# Engineering a nanobody against monothiol glutaredoxin-S5

The target is monothiol glutaredoxin-S5 from Pentapetalae.

Target sequence: MENLQKMISEKSVVIFSKNSCCMSHTIKTLFLDFGVNPTIYELDEINIGREIEQALAQLGCSPTVPVVFIGGQLVGGANQVMSLHLNRSLVPMLKRAGALWL

Starting nanobody, numbered sequentially along the chain: QVQLVESGGGSVQAGGSLRLSCAASGSISRFNVMGWFRQAPGKEREGVAALVVLSLRTYYANSVKGRFTVSLDNAKNTVYLQMNSLKPEDTALYYCAAVSGPAPDPLDPDDYDYWGQGTQVTVSA

The two are predicted to dock like this:
Amino acid sequence: MENLQKMISEKSVVIFSKNSCCMSHTIKTLFLDFGVNPTIYELDEINIGREIEQALAQLGCSPTVPVVFIGGQLVGGANQVMSLHLNRSLVPMLKRAGALWL
Amino acid sequence: QVQLVESGGGSVQAGGSLRLSCAASGSISRFNVMGWFRQAPGKEREGVAALVVLSLRTYYANSVKGRFTVSLDNAKNTVYLQMNSLKPEDTALYYCAAVSGPAPDPLDPDDYDYWGQGTQVTVSA
């Protein structure tokens, strides 16, 4: 839990994903198309991946990746990000988090 | 049922300090963002400060930056607003608010679902 809190607080956009997950790729591409460079942790490739998965499960996110944080706030997966976008809230949220360079 | 209870309001001379408390009836970890709002007579409710519960990331209105500090005590399920260098313009009814989902604008009252009753802060010249 402590490592998760540090990771999400230090960067404007944080994505927890796995290389094995197709939906994680889609979300990465969406942010890159906006000109946002998210910080991405591939849980199947990092030493603390199990620890982070357990922390995400305590938040109710496991077993499903991707899990997106913007401005330190849990947004959720692809559907939640797209809902913010369609509601025209995603870009303002990214700007307030300091992530948007457009 | 969720209840937010503010306390710590009162009267103070300009330049003084007050600390407001907002106690939640349940676990504060159920909320994503908690915020402080204020409403002066004849004015619209405005965001003052907000804190993202999990990350402790904070947001402040420009009018209070450097003077006010929002903080969290998880053990007590309480969010605080430390108000320093108070001005007569800070006189208002102060509200604690919370939301379980994302708050795209943490200082926008429309992003919040749960509200306290308010505590009065009066700053005399």
């Amino acid at each position: 839990m402590e490592n998760l809190q540090k990771m999400i607080s230090e960067k404007s956009v944080v994505i927890f994903s796995k290389n094995s997950c197709c939906m994680s790729h889609t979300i990465k591409t969406l942010f890159l198309d906006f000109g946002v460079n998210p910080t991405i942790y591939e849980l199947d490739e990092i030493n603390i991946g199990r620890e982070i998965e357990q922390a995400l499960a305590q938040l109710g996110c496991s077993p499903t990746v991707p899990v997106v944080f913007i401005g330190g706030q849990l947004v959720g997966g692809a559907n939640q990000v797209m809902s913010l976008h369609l509601n025209r809230s995603l870009v303002p949220m990214l700007k307030r988090a300091g992530a948007l360079w457009l | 049922q969720v209840q937010l209870v503010e306390s710590g309001g009162g009267s103070v001379q300009a330049g003084g300090s007050l600390r407001l408390s907002c106690a939640a009836s349940g676990s504060i970890s159920r909320f994503n963002v908690m915020g402080w709002f204020r409403q002066a007579p004849g004015k619209e409710r405005e965001g003052v400060a907000a804190l993202v519960v999990l990350s402790l990331r904070t947001y402040y209105a420009n009018s209070v930056k450097g003077r006010f500090t929002v903080s969290l005590d998880n053990a007590k399920n309480t969010v605080y607003l430390q108000m320093n260098s108070l001005k007569p313009e800070d006189t208002a009814l102060y509200y604690c608010a919370a939301v379980s989902g994302p708050a795209p604008d943490p200082l926008d009252p429309d992003d919040y679902d749960y509200w306290g009753q308010g505590t009065q802060v009066t700053v005399s010249a």

All structures and binding effects described here are model predictions, and none is an experimental finding.

## The CDR2 and CDR3 loops

The first variant changes L to E at position 54, in the nanobody's CDR2, and is predicted to bind far worse than the starting design. L54 lies against target Q5, I8, L59 and F69, and its backbone hydrogen-bonds to Q5. With glutamate, the nanobody cannot be placed reliably on the target. A likely reason is the cost of burying a charge among mostly nonpolar side chains. The starting design remains the incumbent, the best design so far.

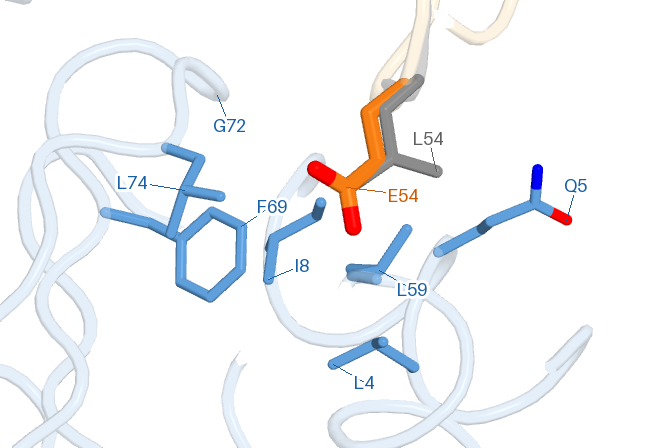
L to E at position 54, laid onto the earlier pose near target Q5, I8, L59 and F69, with the old side chain gray, the new one orange and target residues blue. Throughout, dashed lines are the polar contacts of just the one model drawn; some don't hold up in repeat predictions, and the text doesn't count them.

Combining S to N at position 55 with P to F at position 104 gives a variant that ranks far lower. In the incumbent, S55 touches target I8, S9 and G72 and hydrogen-bonds to the G72 backbone, while P104 in CDR3 rests on target S89 and M93. Both replacements are larger and may crowd their sites, but the variant yields no dependable complex in which to check this.

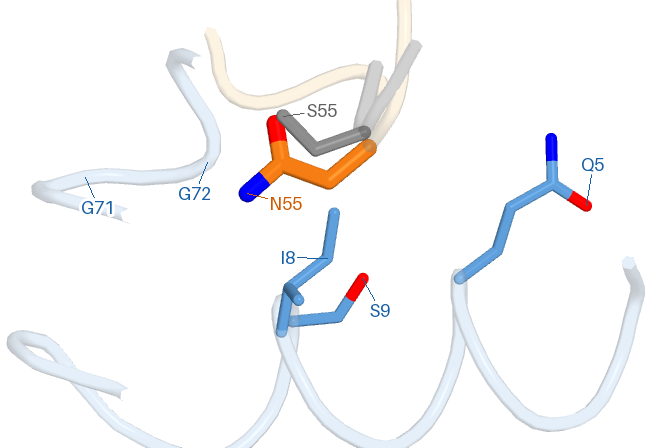
S to N at position 55, beside target I8, S9 and G72.

Three mutations come together next: V to K at position 52, R to F at position 57 and P to L at position 104. Predicted affinity falls steeply. The incumbent's V52 contacts target Q73, and its R57 touches target G71 and hydrogen-bonds to the A97 backbone. The variant alters these residues along with the proline over target M93. Its binding mode is uncertain, and no single mutation can be blamed.

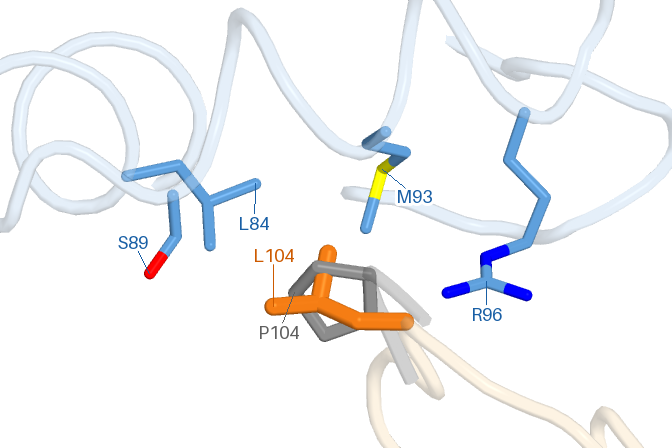
P to L at position 104, near target L84, S89, M93 and R96.

## The target's strand and N-terminal helix

With N to Q at position 32 in CDR1 and G to E at position 101 in CDR3, the nanobody is predicted to bind better. N32 hydrogen-bonds to target Q73, whereas Q32 lies against target L74 and bonds to its backbone. Glutamine's extra methylene plausibly lets the same amide group reach the strand's main chain. E101 only grazes target Q73, though its contribution cannot be separated. Both mutations pass into the new incumbent.

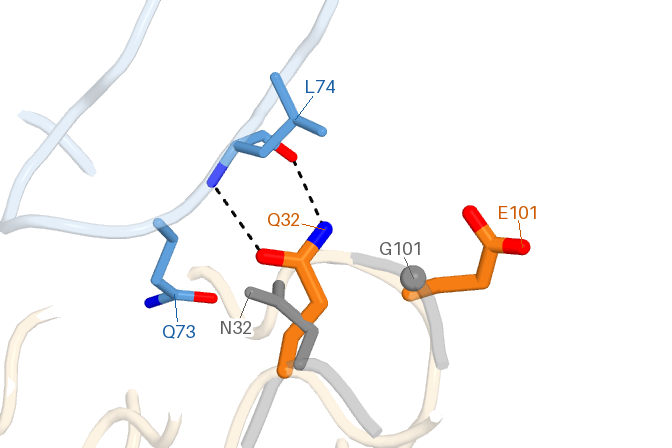
N to Q at position 32 and G to E at position 101, with target Q73 and L74.

Changing S to I at position 55 raises predicted affinity. Isoleucine gives up serine's hydrogen bond to the target G72 backbone, keeps contact with I8, S9 and G72, and reaches Q5. Nearby, binder V52 gains contact with target G72, binder R57 trades contact with G71 for A97, and binder Y59 loses its bond to the G71 backbone. Covering the helix with a branched nonpolar side chain appears to outweigh the lost bonds, and this variant becomes the incumbent.

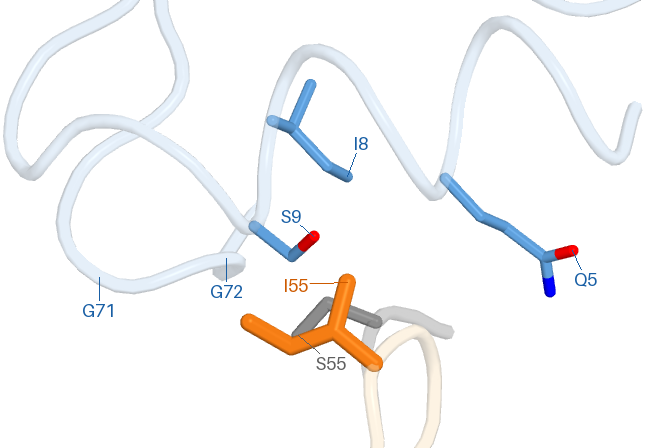
S to I at position 55, among target Q5, I8, S9 and G72.

A variant carrying L to R at position 54 and Y to N at position 59 ranks lower. R54 still meets target I8 and L59 but loses leucine's contact and backbone hydrogen bond with Q5. Binder Y59 only brushes target R96 and A97, and N59 has no lasting partner. A new bond from the binder's P104 backbone to R96 does not compensate. Arginine's charged tip may suit the nonpolar patch poorly, although either mutation could contribute.

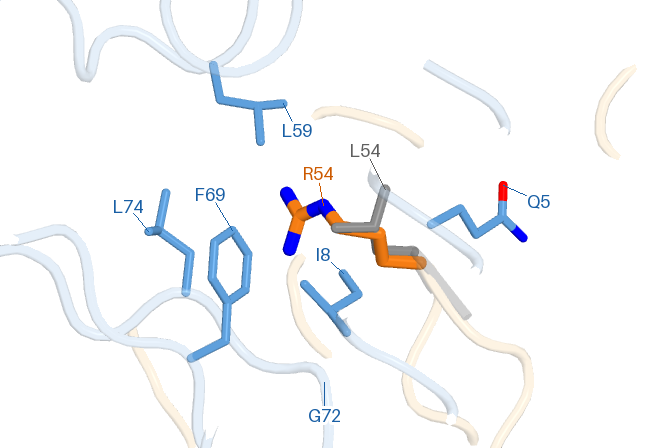
L to R at position 54, facing target Q5, I8, L59 and F69.

## Around target R96 and Q73

The next variant alters CDR3 with V to T at position 99, D to E at position 105 and D to S at position 113, and it ranks higher. Positions 99 and 113 make no persistent target contact before or after. E105 keeps aspartate's salt bridge with target R96 and also reaches P92. Binder P106 now touches R96, and binder Y59 hydrogen-bonds to its backbone. The longer acid may let the loop settle around this arginine, but its effect is not isolated. All three mutations are carried forward.

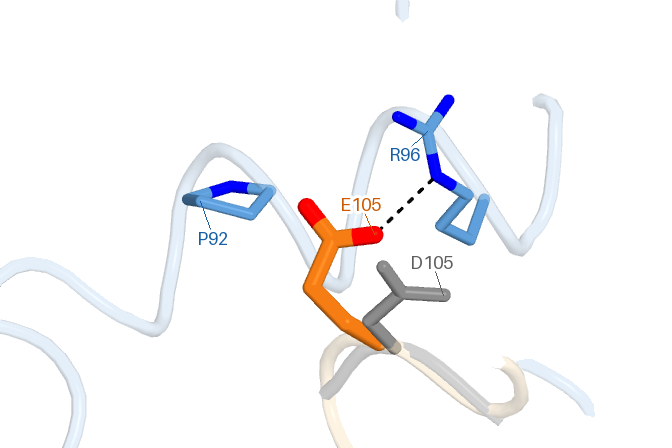
D to E at position 105, with target P92 and R96.

Pairing V to Y at position 52 with P to S at position 102 makes predicted affinity fall sharply. Y52 gains a hydrogen bond to target Q73 but loses valine's contact with G72. S102 touches target Q73 in place of proline's partner, M93. Meanwhile, binder R57 leaves the target backbone at R96 and A97 for that of S9. The bulky ring or a looser CDR3 may displace neighboring residues, costing more than the new bonds return.

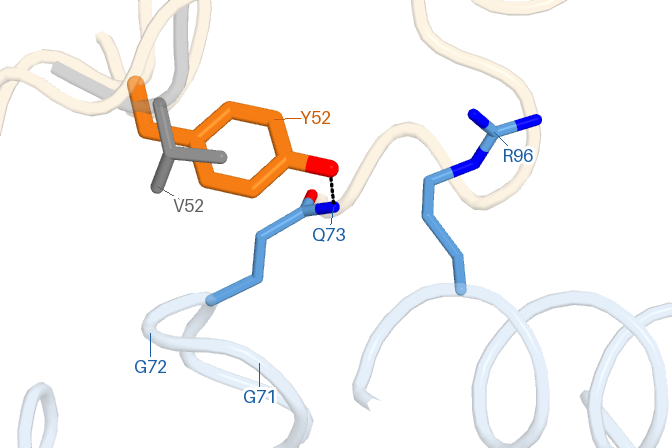
V to Y at position 52, near target G71, G72, Q73 and R96.

The variant with Y to F at position 59 and P to F at position 104 is predicted to bind far worse. Lacking tyrosine's hydroxyl, F59 loses the hydrogen bond to the target R96 backbone and scarcely meets that residue. F104 retains target S89 and M93 and adds L84, but binder E105 loses contact with target P92. This comparison alone cannot divide the cost between the mutations.

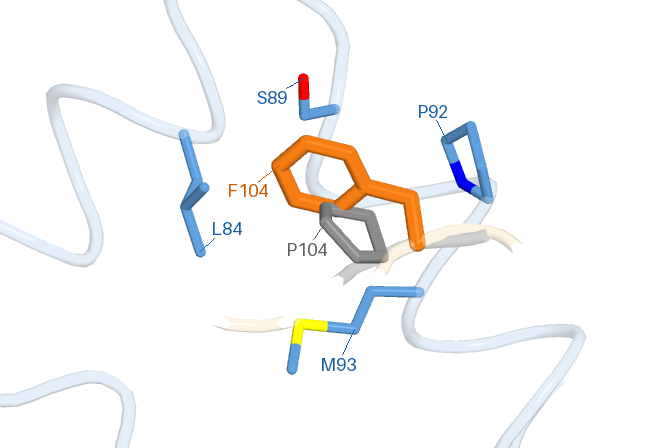
P to F at position 104, beside target L84, S89, P92 and M93.

## The patch around target I8

Introducing L to S at position 54 and Y to W at position 59 lowers predicted affinity. S54 hydrogen-bonds to the target G72 backbone but gives up leucine's contacts with target Q5, I8 and L59. W59 preserves tyrosine's contact and backbone bond with target R96, although binder E105 no longer nestles against that arginine. Since tryptophan keeps the old interactions, the uncovered nonpolar patch is the likelier cause.

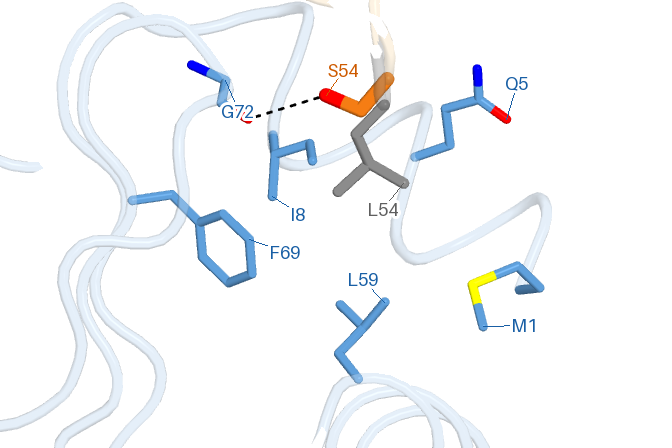
L to S at position 54, with target Q5, I8, L59 and G72.

Next come Q to S at position 32 and I to S at position 55, and the variant ranks below the incumbent. The short S32 loses glutamine's hold on target L74 and only skims Q73. S55 keeps isoleucine's neighbors and recovers the bond to the target G72 backbone, but binder R57 and Y59 lose their bonds to the R96 backbone. The result agrees with the earlier gains from longer side chains at these positions, without showing which matters more.

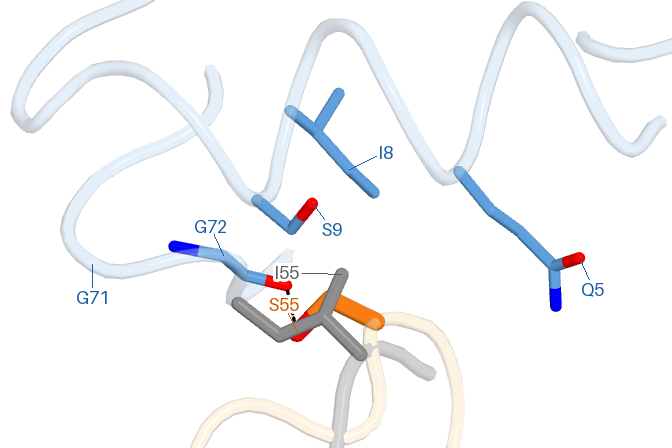
I to S at position 55, next to target I8, S9 and G72.

## The target surface from S89 to A97

A variant combining R to Y at position 57, P to F at position 102 and P to E at position 104 ranks far lower. Y57 touches target L100 instead of bonding to the R96 and A97 backbone. F102 keeps target M93 and spreads over I70, Q73 and V75, while E104 keeps M93 but loses S89. Binder Y59 also lets go of target R96, and E105 of P92. The phenylalanine's broader footprint seems unable to offset the disruption along this helix.

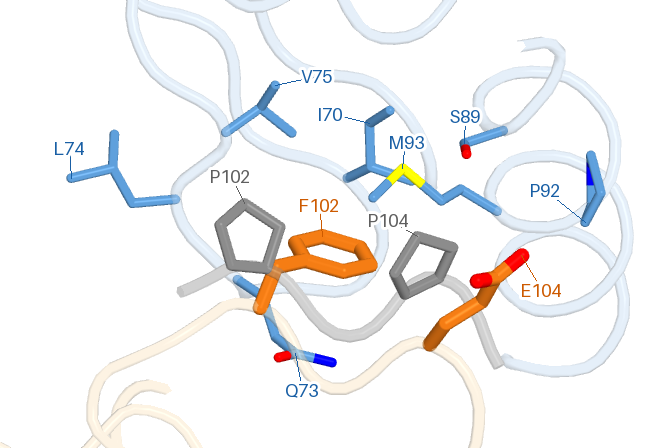
P to F at position 102 and P to E at position 104, with target I70, Q73, V75, S89 and M93.

With V to G at position 33 and Y to S at position 59, predicted affinity drops a long way. V33 in CDR1 rests on target Q73 and Y59 on target R96, and neither small replacement holds a steady contact. Binder R57 again moves from the R96 and A97 backbone to target S9. The larger side chains may therefore support neighboring interactions as well as their own.

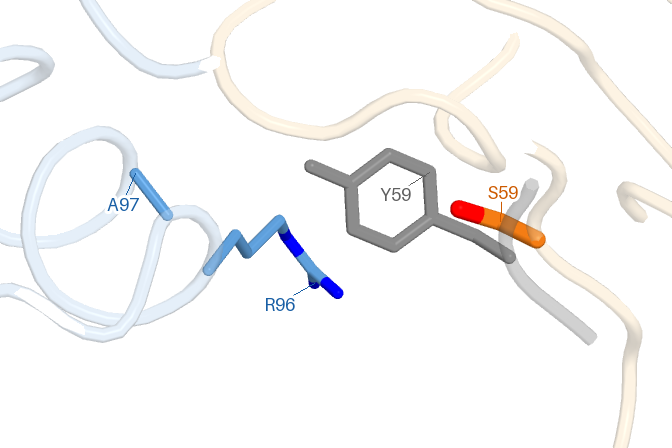
Y to S at position 59, near target R96 and A97.

On its own, P to D at position 104 is predicted to bind worse. Aspartate keeps proline's contacts with target S89 and M93, adds P92 and hydrogen-bonds to S89, while binder E105 loses P92. These contacts do not readily explain the decline. Proline restricts the backbone and may hold CDR3 in a useful shape, and a partly buried carboxylate would also pay for shedding water.

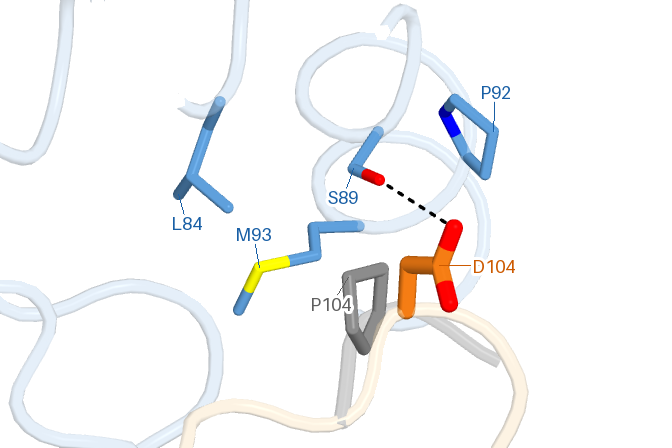
P to D at position 104, among target L84, S89, P92 and M93.

The single mutation P to F at position 104 ranks far below the incumbent. As before, the ring adds target L84 to S89 and M93, and binder E105 loses target P92. This mutation is thus sufficient for a large predicted loss, so its earlier pairing with F59 says little about the value of the tyrosine hydroxyl. Proline's compact, rigid shape probably matters more here than added nonpolar surface.

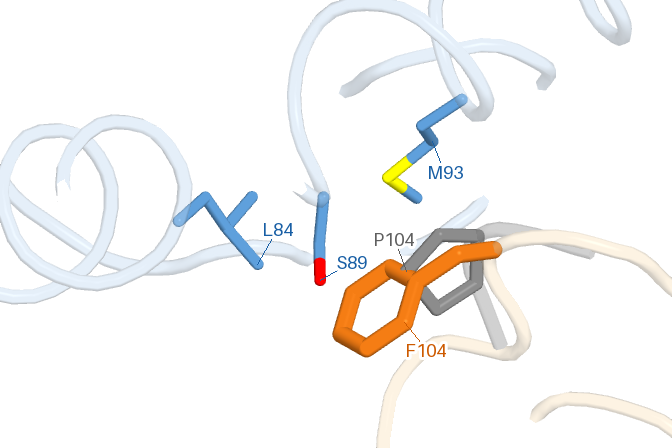
P to F at position 104, facing target L84, S89 and M93.

## The target segment from G71 to Q73

Together, V to A at position 52, I to S at position 55 and S to K at position 113 give much weaker predicted binding. Where valine sits against target G72 and Q73, alanine makes only glancing contact. S55 bonds to the G72 backbone again, and position 113 still has no steady partner. Across CDR2, L54 loses target I8, L56 meets Q5, and R57 and Y59 exchange their bonds to R96 for interactions with G71. The smaller side chains appear to let the loop shift.

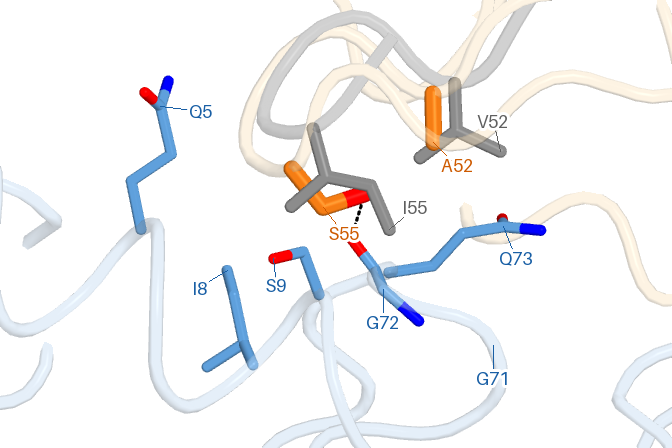
I to S at position 55 and V to A at position 52, with target I8, S9, G71, G72 and Q73.

When V to A at position 52 is made alone, predicted affinity falls steeply. Alanine fails to maintain valine's contacts with target G72 and Q73. Binder Y59 also loses its bond to the target R96 backbone, and binder E105 its close fit against that residue. Removing two methyl groups is enough for a large loss, which suggests that valine helps seat the surrounding interface.

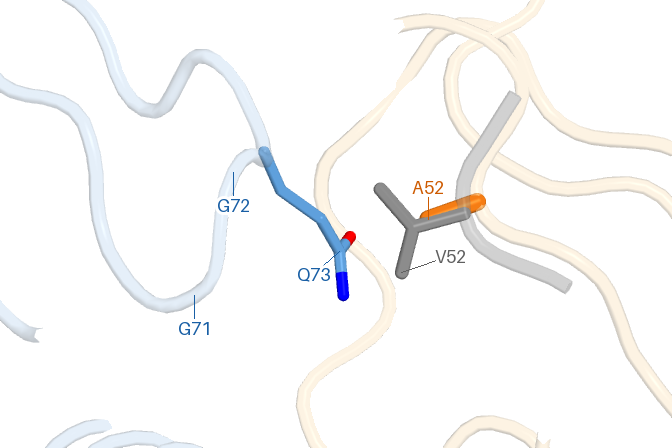
V to A at position 52, beside target G71, G72 and Q73.

## The interface as a whole

The best design is the last incumbent, which is predicted to bind far better than the start, with a confidently modelled interface. It carries N to Q at position 32, S to I at position 55, V to T at position 99, G to E at position 101, D to E at position 105 and D to S at position 113.

Final sequence: QVQLVESGGGSVQAGGSLRLSCAASGSISRFQVMGWFRQAPGKEREGVAALVVLILRTYYANSVKGRFTVSLDNAKNTVYLQMNSLKPEDTALYYCAATSEPAPEPLDPDDYSYWGQGTQVTVSA

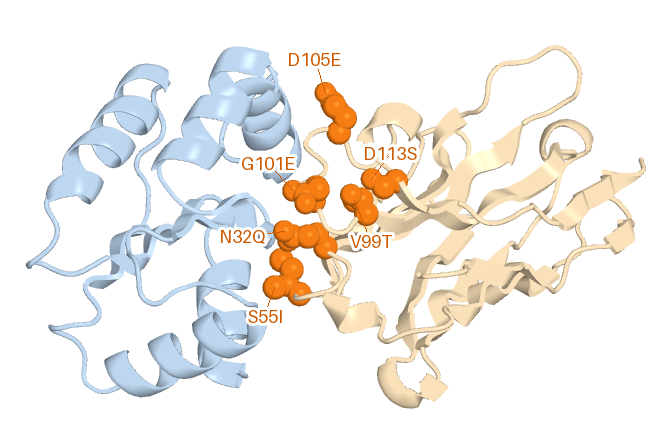
The whole final complex, with the target pale blue, the binder pale orange and side chains that differ from the start as orange spheres.

Around target I8, the predictions favor aliphatic side chains: leucine at binder position 54 and isoleucine at 55. Along target G72 to L74, they favor valine at 52, accompanied by valine at 33, glutamine at 32 and a backbone hydrogen bond from binder A103. Over target M93 they favor proline at 104, with another retained at 102. Around target R96, the preferred arrangement has a salt bridge from glutamate at 105 and bonds to the target backbone from arginine at 57 and tyrosine at 59. Single mutations support the preferences at 52, 54, 55 and 104, while the rest depend on combined mutations and modelled contacts.

The predictions argue against a charged or small polar residue at 54, alanine and probably bulky residues at 52, and replacement of the proline at 104. An added hydrogen bond or a wider footprint is not enough by itself, since several variants gain one and still rank lower as contacts around target P92 and R96 slip away.